# Fitting a minibinder to leucine-rich repeat-containing protein 51

A tryptophan lies on a strand of this binding site, its broad ring sharing the surface with charged side chains. The target is leucine-rich repeat-containing protein 51 from Osteoglossocephalai, possibly a single domain of it, and the binder is a helical, 93-residue minibinder.

Target sequence: MYGPPVDLSFKNLSNVAGALAELPRSLLRPLTTNSKGKYLSCSLRLSNNSLTDLVGLQYTINHFFAQPSKLGWLDLSFNKITCIEPVLCKLKELRVLYLHGNSIWNLSEVDKLRELQHLHTITLHGNLIETSKGYRNYVLSVLPQLKKMDFSGVTRDERVMADIWRSHSTKKTPRSLSVSAE

Starting binder: GSLTPSSFYDYVQSLKNEEERNILRDLFDYIMAEEDVDLASLRRLMAENVGKLSDEGVREFYRWLIRVAAEDPRFAGLDEFFLRLAEERAAAQ

Structure prediction before any mutation:
């Protein structure tokens, strides 16, 4: 159980470390803390800021949470993120990752999330990668553990089609919609 | 094609009223939790907060709950429950 999110959304943050100076928003479900003032929750919301990268994310998680290694829910939606950074792969217990409404343009960025064995829910819609041919099939093929993508449950037929798509395509990125970084 | 974002979540993110936005985001988060949801607590939160929502917020949340109840057996009947709250809210005006 992730608990209620430590909600640092709409704080006009340009970098993650800026969250250290902020108070979480009030929630319907109250946050509880341990004796050191660290949150017992395992959920972090950083949506609707101006983050371009995740520098300082691990430090910020370590600062706020009583059990940083058990962070299971992370909302990074509606920022200016362009890359899926390796720091996310250090969050081994992560089960939910929202990245929708960012500026991710290279579909192969998703490959970096393979190591997250417990990740069952992801959002990536509202990024340029959404327009790539085979977008949903690619993501499902890379992340076979997903139960939900873009707020829509993964059906058995979709899982079968993603496996077929992977065996037909041997490339790391979709051939027809690759976009140069330049 | 790709799947479009949930129209309900986009609606909630567009809200200017912070209290209503927070209520609907928290209810959304609770419903979207992968693990077991305490339905009694969810229903209580809905009942305690329905009076704080705009008419549009009530309609959009109900529309979304219809889809939730149809797609996820854990929430069978939740849309009907919320409809009764919405009717009681309207009668209390």
């Amino acid at each position: 159980m992730y608990g209620p999110p430590v909600d640092l959304s709409f704080k006009n943050l340009s970098n993650v470390a800026g969250a250290l100076a902020e108070l979480p928003r009030s929630l319907l479900r109250p946050l509880t803390t341990n004796s050191k003032g660290k949150y017992l929750s395992c959920s972090l919301r950083l949506s609707n800021n101006s983050l371009t990268d995740l520098v300082g994310l691990q430090y910020t998680i370590n600062h706020f949470f009583a059990q940083p290694s058990k962070l299971g829910w992370l909302d990074l939606s509606f920022n200016k993120i362009t890359c899926i950074e390796p720091v996310l792969c250090k969050l081994k217990e992560l089960r939910v990752l929202y990245l929708h409404g960012n500026s991710i343009w290279n579909l192969s960025e998703v490959d970096k999330l393979r190591e997250l064995q417990h990740l069952h829910t992801i959002t990536l819609h509202g990024n340029l990668i959404e327009t790539s041919k085979g977008y949903r099939n690619y993501v499902l093929s890379v992340l076979p553990q997903l139960k939900k993508m873009d707020f829509s449950g993964v059906t058995r037929d979709e899982r079968v089609m993603a496996d077929i798509w992977r065996s037909h395509s041997t490339k790391k990125t979709p051939r027809s919609l690759s976009v140069s970084a330049e | 094609g790709s799947l479009t974002p949930s129209s309900f979540y986009d609606y909630v993110q567009s809200l200017k009223n912070e209290e209503e936005r927070n209520i609907l985001r928290d209810l959304f988060d609770y419903i979207m939790a992968e693990e077991d949801v305490d339905l009694a607590s969810l229903r209580r939160l809905m009942a305690e907060n329905v009076g704080k929502l705009s008419d549009e917020g009530v309609r959009e949340f109900y529309r979304w709950l219809i889809r939730v109840a149809a797609e996820d057996p854990r929430f069978a009947g939740l849309d009907e429950f919320f409809l009764r709250l919405a009717e009681e809210r309207a009668a209390a005006q």

All structures and effects here come from computation, not experiment. Each variant is compared with the parent sequence, meaning the best design up to that point.

## Ser2→Asp

What does Ser2→Asp do in the binder's opening loop? Predicted binding stays about the same. Serine only grazes the target's Glu130, and aspartate makes no lasting contact, so there seems little to lose.

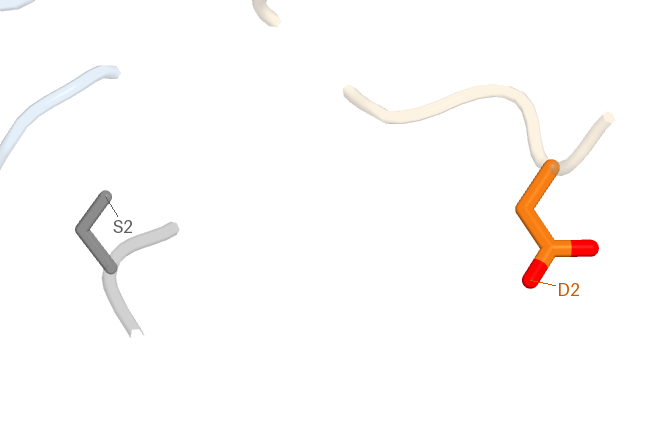
Ser2→Asp, with the old binder overlaid on the new pose, the old side chain gray and the new one orange; target residues, blue in close-ups, are too distant to appear. The close-ups each come from a single predicted structure, whose polar contacts are dashed; the text counts only contacts that most of the models share.

## Ser6→Met and Glu18→Thr

How does Ser6→Met in helix 1 fare alongside Glu18→Thr in helix 2? The predicted effect is neutral. Serine skims target Phe151, whereas methionine rests against target His125. Threonine gives up the salt bridge to target Arg25. These changes may cancel, or both may be minor.

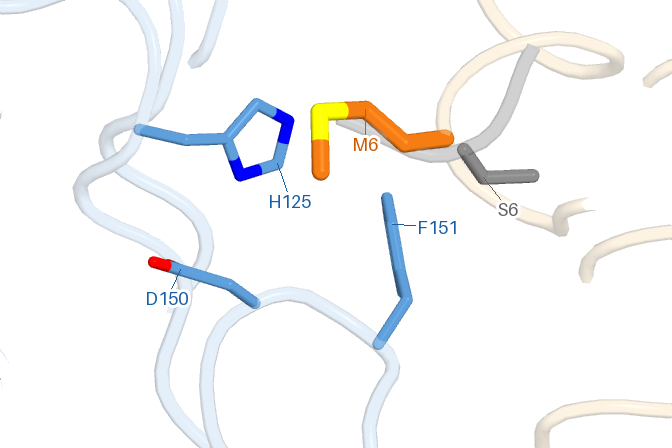
Ser6→Met with target His125, Asp150 and Phe151.

## Asn22→Tyr

Does Asn22→Tyr in helix 2 matter? It leaves predicted binding essentially unchanged. Asparagine brushes target Ser26, while tyrosine lies against target Phe10 and Arg25, hydrogen bonding to the latter. Binder Glu18 loses its salt bridge to that same arginine, perhaps offsetting the gain.

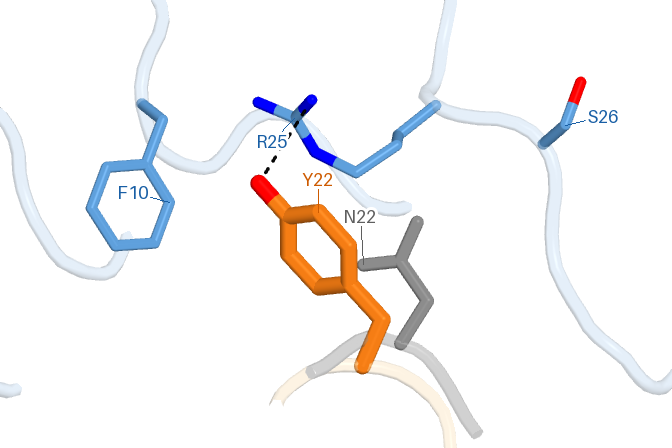
Asn22→Tyr with target Phe10, Arg25 and Ser26.

## Ser2→Gly

What if Ser2→Gly removes this loop side chain altogether? No real change in binding is predicted. The faint touch on target Glu130 disappears, as it does with aspartate, suggesting that it is dispensable.

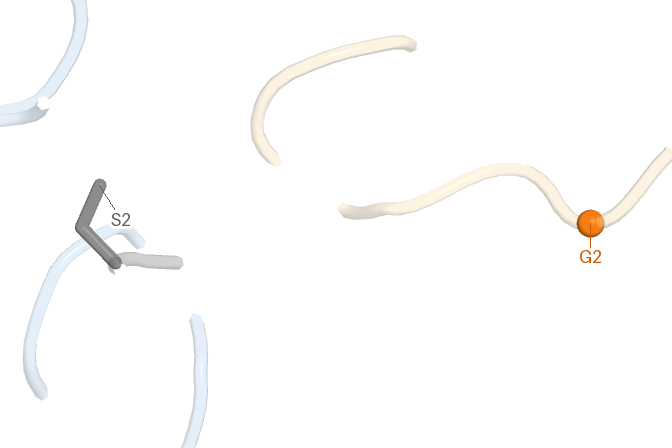
Ser2→Gly, with the old binder overlaid on the new pose and no target residue near enough to draw.

## Asp26→Tyr

How does helix 2 take Asp26→Tyr? This replacement is predicted to weaken binding. Aspartate nestles against target Leu27 and Leu28 and hydrogen bonds to the Leu28 backbone. A bulky ring may not fit there, but the variant's pose is too uncertain to tell.

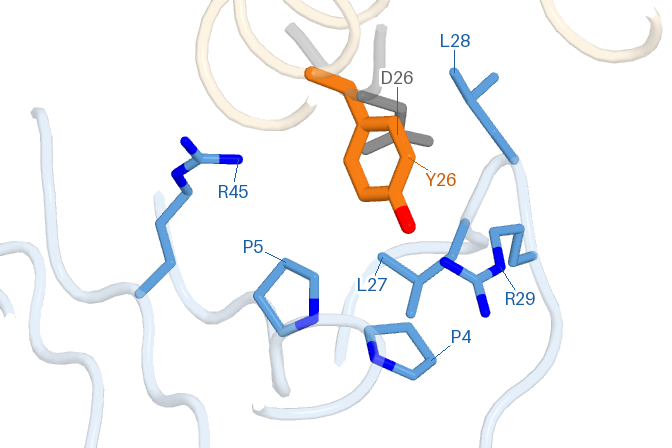
Asp26→Tyr with target Leu27, Leu28, Arg29 and Arg45.

## Pro5→Gly and Glu35→Arg

What comes of pairing Pro5→Gly in helix 1 with Glu35→Arg in the loop after helix 2? Predicted binding holds level. Glycine lightly touches target Phe151, where proline has no stable contact. Arginine leans on target Met1, replacing glutamate's hydrogen bond to that residue's backbone.

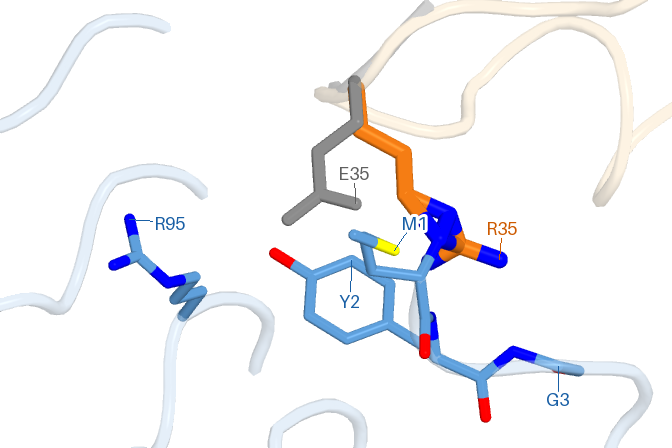
Glu35→Arg with target Met1, Tyr2 and Arg95.

## Glu34→Leu

Does Glu34→Leu in that loop shift the balance? The predicted effect is negligible. Leucine stays against target His120 and reaches target Lys148, but cannot make glutamate's hydrogen bond to the histidine. It looks like an even trade of polar for nonpolar contact.

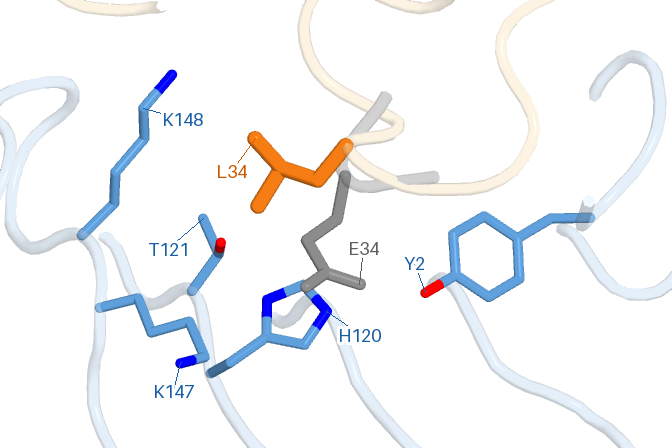
Glu34→Leu with target His120, Lys147 and Lys148.

## Ser6→Arg and Ser41→Glu

What happens with Ser6→Arg in helix 1 and Ser41→Glu in helix 3? The pair is predicted to strengthen binding greatly, and this variant replaces the starting design as the parent sequence.

In place of serine's glancing contact with target Phe151, Arg6 lies along target His125 and forms a salt bridge with target Glu130. Glu41 just reaches target Arg29, where serine has no steady partner. Elsewhere, binder Asp26 gains a salt bridge to target Arg45, and binder Tyr9 exchanges a hydrogen bond to target Asp75 for contact with target Phe78.

Methionine at position 6 also reaches the histidine, so arginine's charge is a plausible explanation. Neither replacement is tested alone, however, and the credit belongs to the pair.

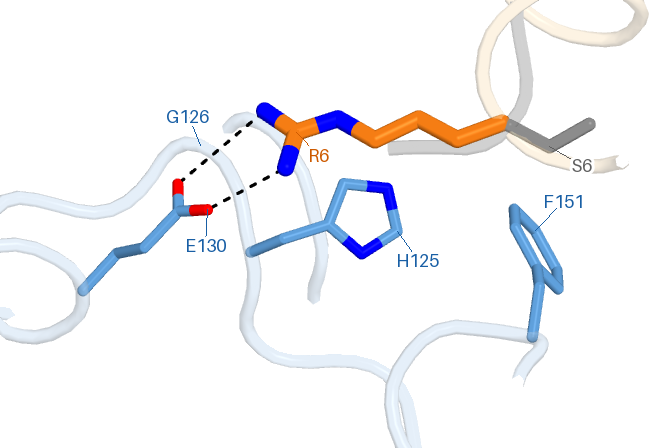
Ser6→Arg with target His125, Gly126, Glu130 and Phe151.

## Phe82→Tyr

What does the added hydroxyl of Phe82→Tyr do in helix 5? Binding is predicted to stay much as it is. Neither ring makes sustained contact with the target.

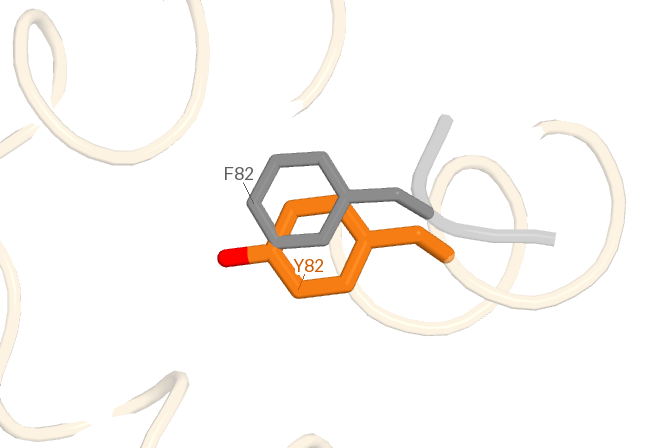
Phe82→Tyr, with no target residue close enough to show.

## Pro5→Tyr

How does Pro5→Tyr play out in helix 1? The predicted effect is negative. In the current parent sequence, proline sits against target Phe151. Tyrosine only grazes that ring, and binder Tyr9 loses contact with target Phe78. Since glycine is tolerated in an earlier pair, tyrosine's bulk is a likelier cause than a strict need for proline.

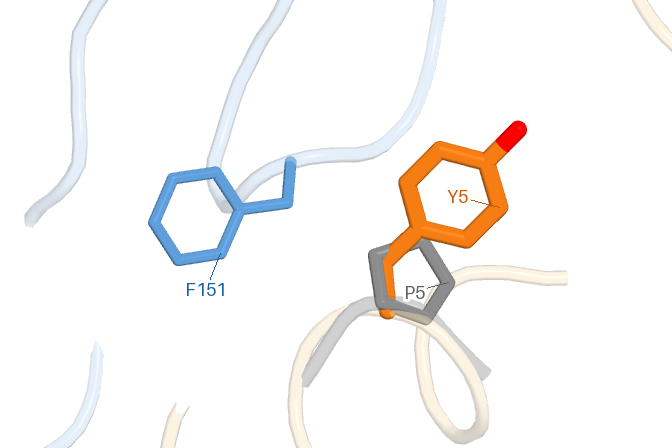
Pro5→Tyr with target Phe151.

## Asp36→Leu

Does removing a loop charge with Asp36→Leu make a difference? Hardly any is predicted. Both side chains merely brush target Met1, probably leaving leucine little surface to bury.

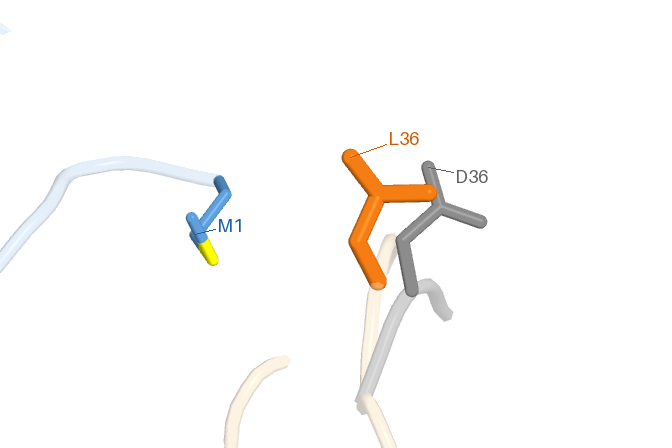
Asp36→Leu with target Met1.

## Gln13→Met

What follows from Gln13→Met in helix 1? It is predicted to strengthen binding and joins the parent sequence. Methionine gives up glutamine's hydrogen bond to target Asn48 but remains against target Phe78, whose ring may prefer a flexible, nonpolar neighbor. Binder Arg25 also rearranges, leaving target Ser9 for a hydrogen bond to target Asn48 and a salt bridge to target Asp75, which may contribute.

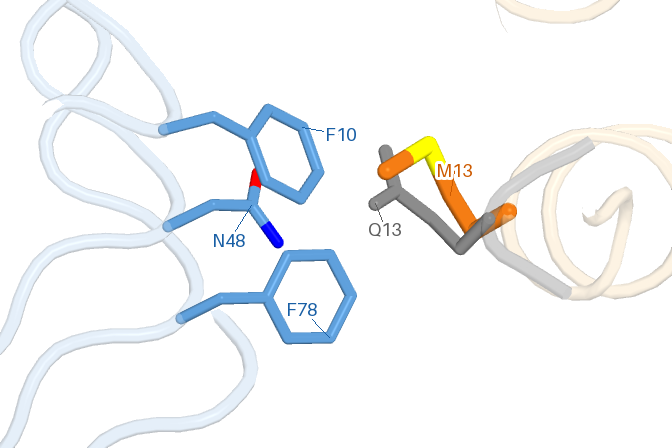
Gln13→Met with target Phe10, Asn48 and Phe78.

## Tyr9→His and Arg25→Trp

Where do Tyr9→His in helix 1 and Arg25→Trp in helix 2 leave the binder? Its predicted binding is about the same. Histidine keeps tyrosine's packing against target His100 and Phe151, but loses the hydrogen bond to the former and the contact with target Phe78.

Tryptophan spreads over target Ser9, Phe10, Arg45 and Ser47. It sacrifices arginine's hydrogen bonds and salt bridge but removes a positive charge next to target Arg45, so gains and losses may balance.

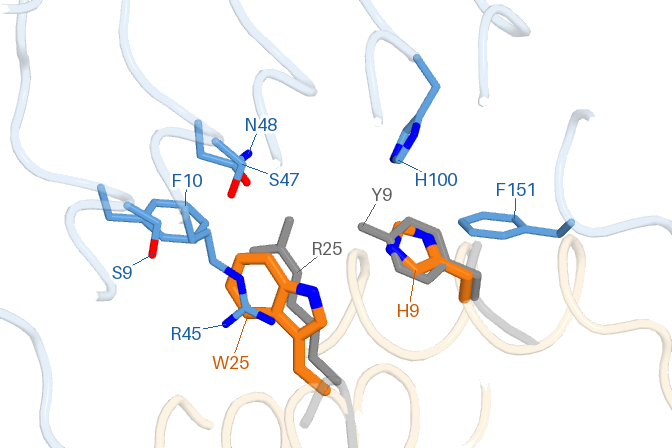
Arg25→Trp and Tyr9→His with target Phe10, Arg45, Ser47, His100 and Phe151.

## Met32→Ile

What does the branching of Met32→Ile do at the end of helix 2? The predicted result is a tie. Methionine lies against target Lys148 and Phe151, whereas isoleucine holds the lysine through a backbone hydrogen bond. Nearby contacts reshuffle, with binder Ala33 meeting target Val96, and may compensate.

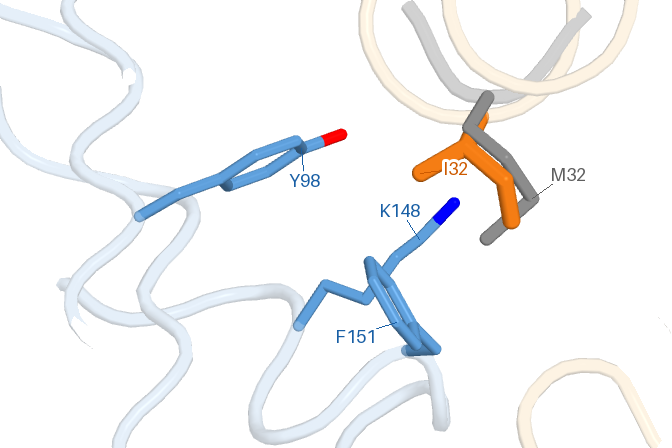
Met32→Ile with target Tyr98, Lys148 and Phe151.

## Tyr30→Gln

How does the binder respond to Tyr30→Gln in helix 2? The predicted effect is positive, and the replacement is carried forward. Both side chains rest on target Arg29, so that contact alone does not explain it. The smaller glutamine may let its neighbors settle: binder Asp26 switches its salt bridge from target Arg45 to Arg29 and escapes the like charge of target Asp7, while binder Asn49 meets target Leu28.

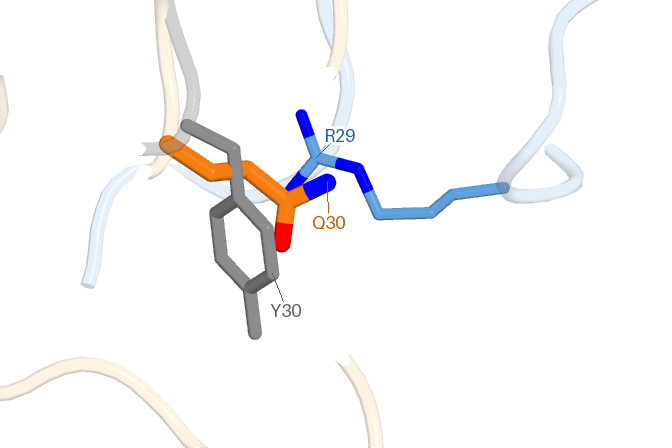
Tyr30→Gln with target Arg29.

## Asp29→Phe

What if Asp29→Phe puts a ring in place of this helix 2 acid? Binding is predicted to weaken. Phenylalanine keeps the contact with target Trp73 and adds target Tyr98 and Phe151, but forfeits the salt bridge to target Arg45. Binder Arg25 also loses its links to target Ser47 and Asp75. The extra packing apparently cannot repay these polar losses.

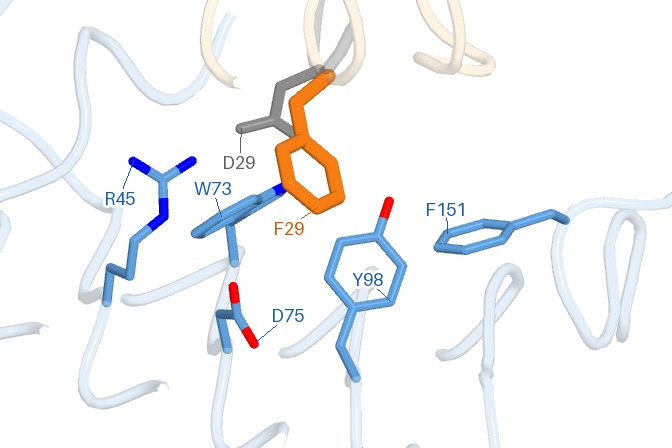
Asp29→Phe with target Arg45, Trp73, Asp75, Tyr98 and Phe151.

## Asp29→Phe and Ala33→Val

And Asp29→Phe together with Ala33→Val in the following loop? Predicted binding roughly matches the parent sequence, which stays in place. The salt bridge to target Arg45 is again absent, but the ring now lies against target Tyr2, Pro5, Ser43 and Trp73. Valine reaches target Tyr2 and Trp73, where alanine has no lasting contact. Valine thus appears to offset the cost of phenylalanine, perhaps by completing a nonpolar cluster.

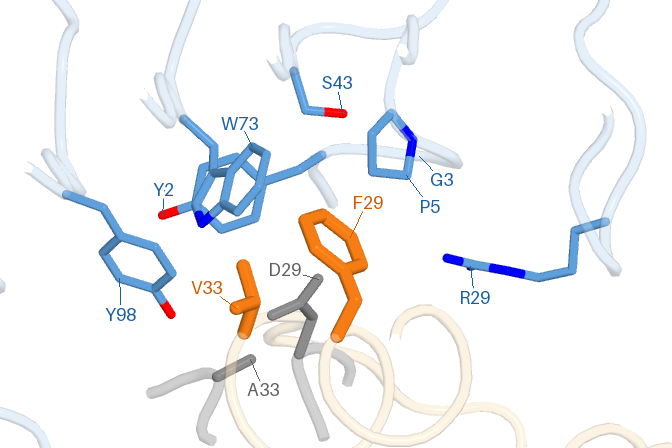
Asp29→Phe and Ala33→Val with target Tyr2, Pro5, Ser43 and Trp73.

## Met32→Asp

What does Met32→Asp bring to the end of helix 2? Its predicted effect is negative. Aspartate retains the backbone hydrogen bond to target Lys148 and the contact with target Phe151, adding a salt bridge to the lysine and a hydrogen bond to target Tyr98. However, binder Glu34 loses its own bridge to that lysine. Stripping water from a carboxylate may also be costly, which would fit the tolerance for nonpolar isoleucine.

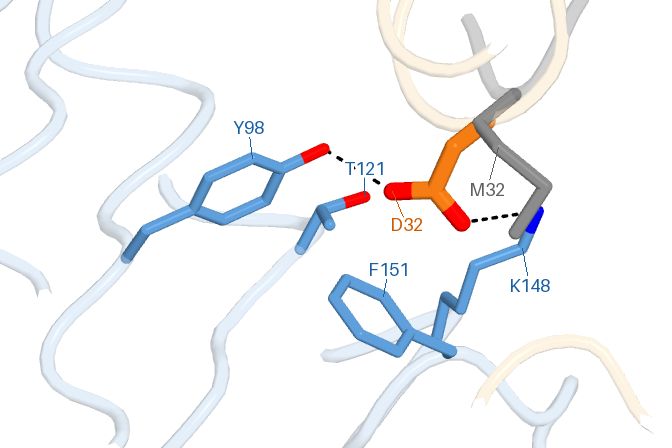
Met32→Asp with target Tyr98, Thr121, Lys148 and Phe151.

## What this target wants from a binder

The best design combines Ser6→Arg, Gln13→Met, Tyr30→Gln and Ser41→Glu. Its interface is modelled with confidence, and it is predicted to bind far better than the starting design.

Final binder: GSLTPRSFYDYVMSLKNEEERNILRDLFDQIMAEEDVDLAELRRLMAENVGKLSDEGVREFYRWLIRVAAEDPRFAGLDEFFLRLAEERAAAQ

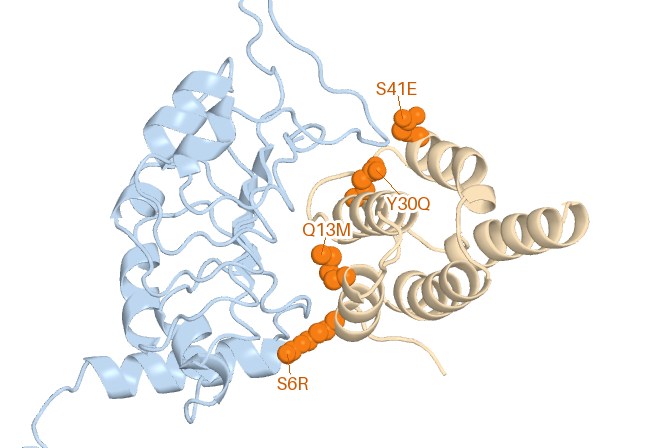
The whole final complex, with the target pale blue, the binder pale orange and side chains that differ from the start as orange spheres.

On binder helix 1, the predictions favor a long, positive side chain at position 6 to reach target His125 and Glu130, although Arg6 is only tested with Glu41. They also favor a ring at position 9 against target His100 and Phe151, and methionine at 13 against target Phe10 and Phe78.

On helix 2, the favored pattern is mixed. Binder Ile23 and Leu27 cover target Leu28, while binder Phe28 and Met32 cover target Phe151. Binder Arg25, Asp26 and Asp29 pair with target Asp75, Arg29 and Arg45, respectively, and glutamine is preferred over tyrosine at position 30.

The predictions argue against tyrosine at binder positions 5 or 26, aspartate at 32, and phenylalanine at 29 without valine at 33. They are largely indifferent to the replacements tried at 2, 22, 34, 36 and 82. Across the series, a new contact is best judged together with the ones it displaces.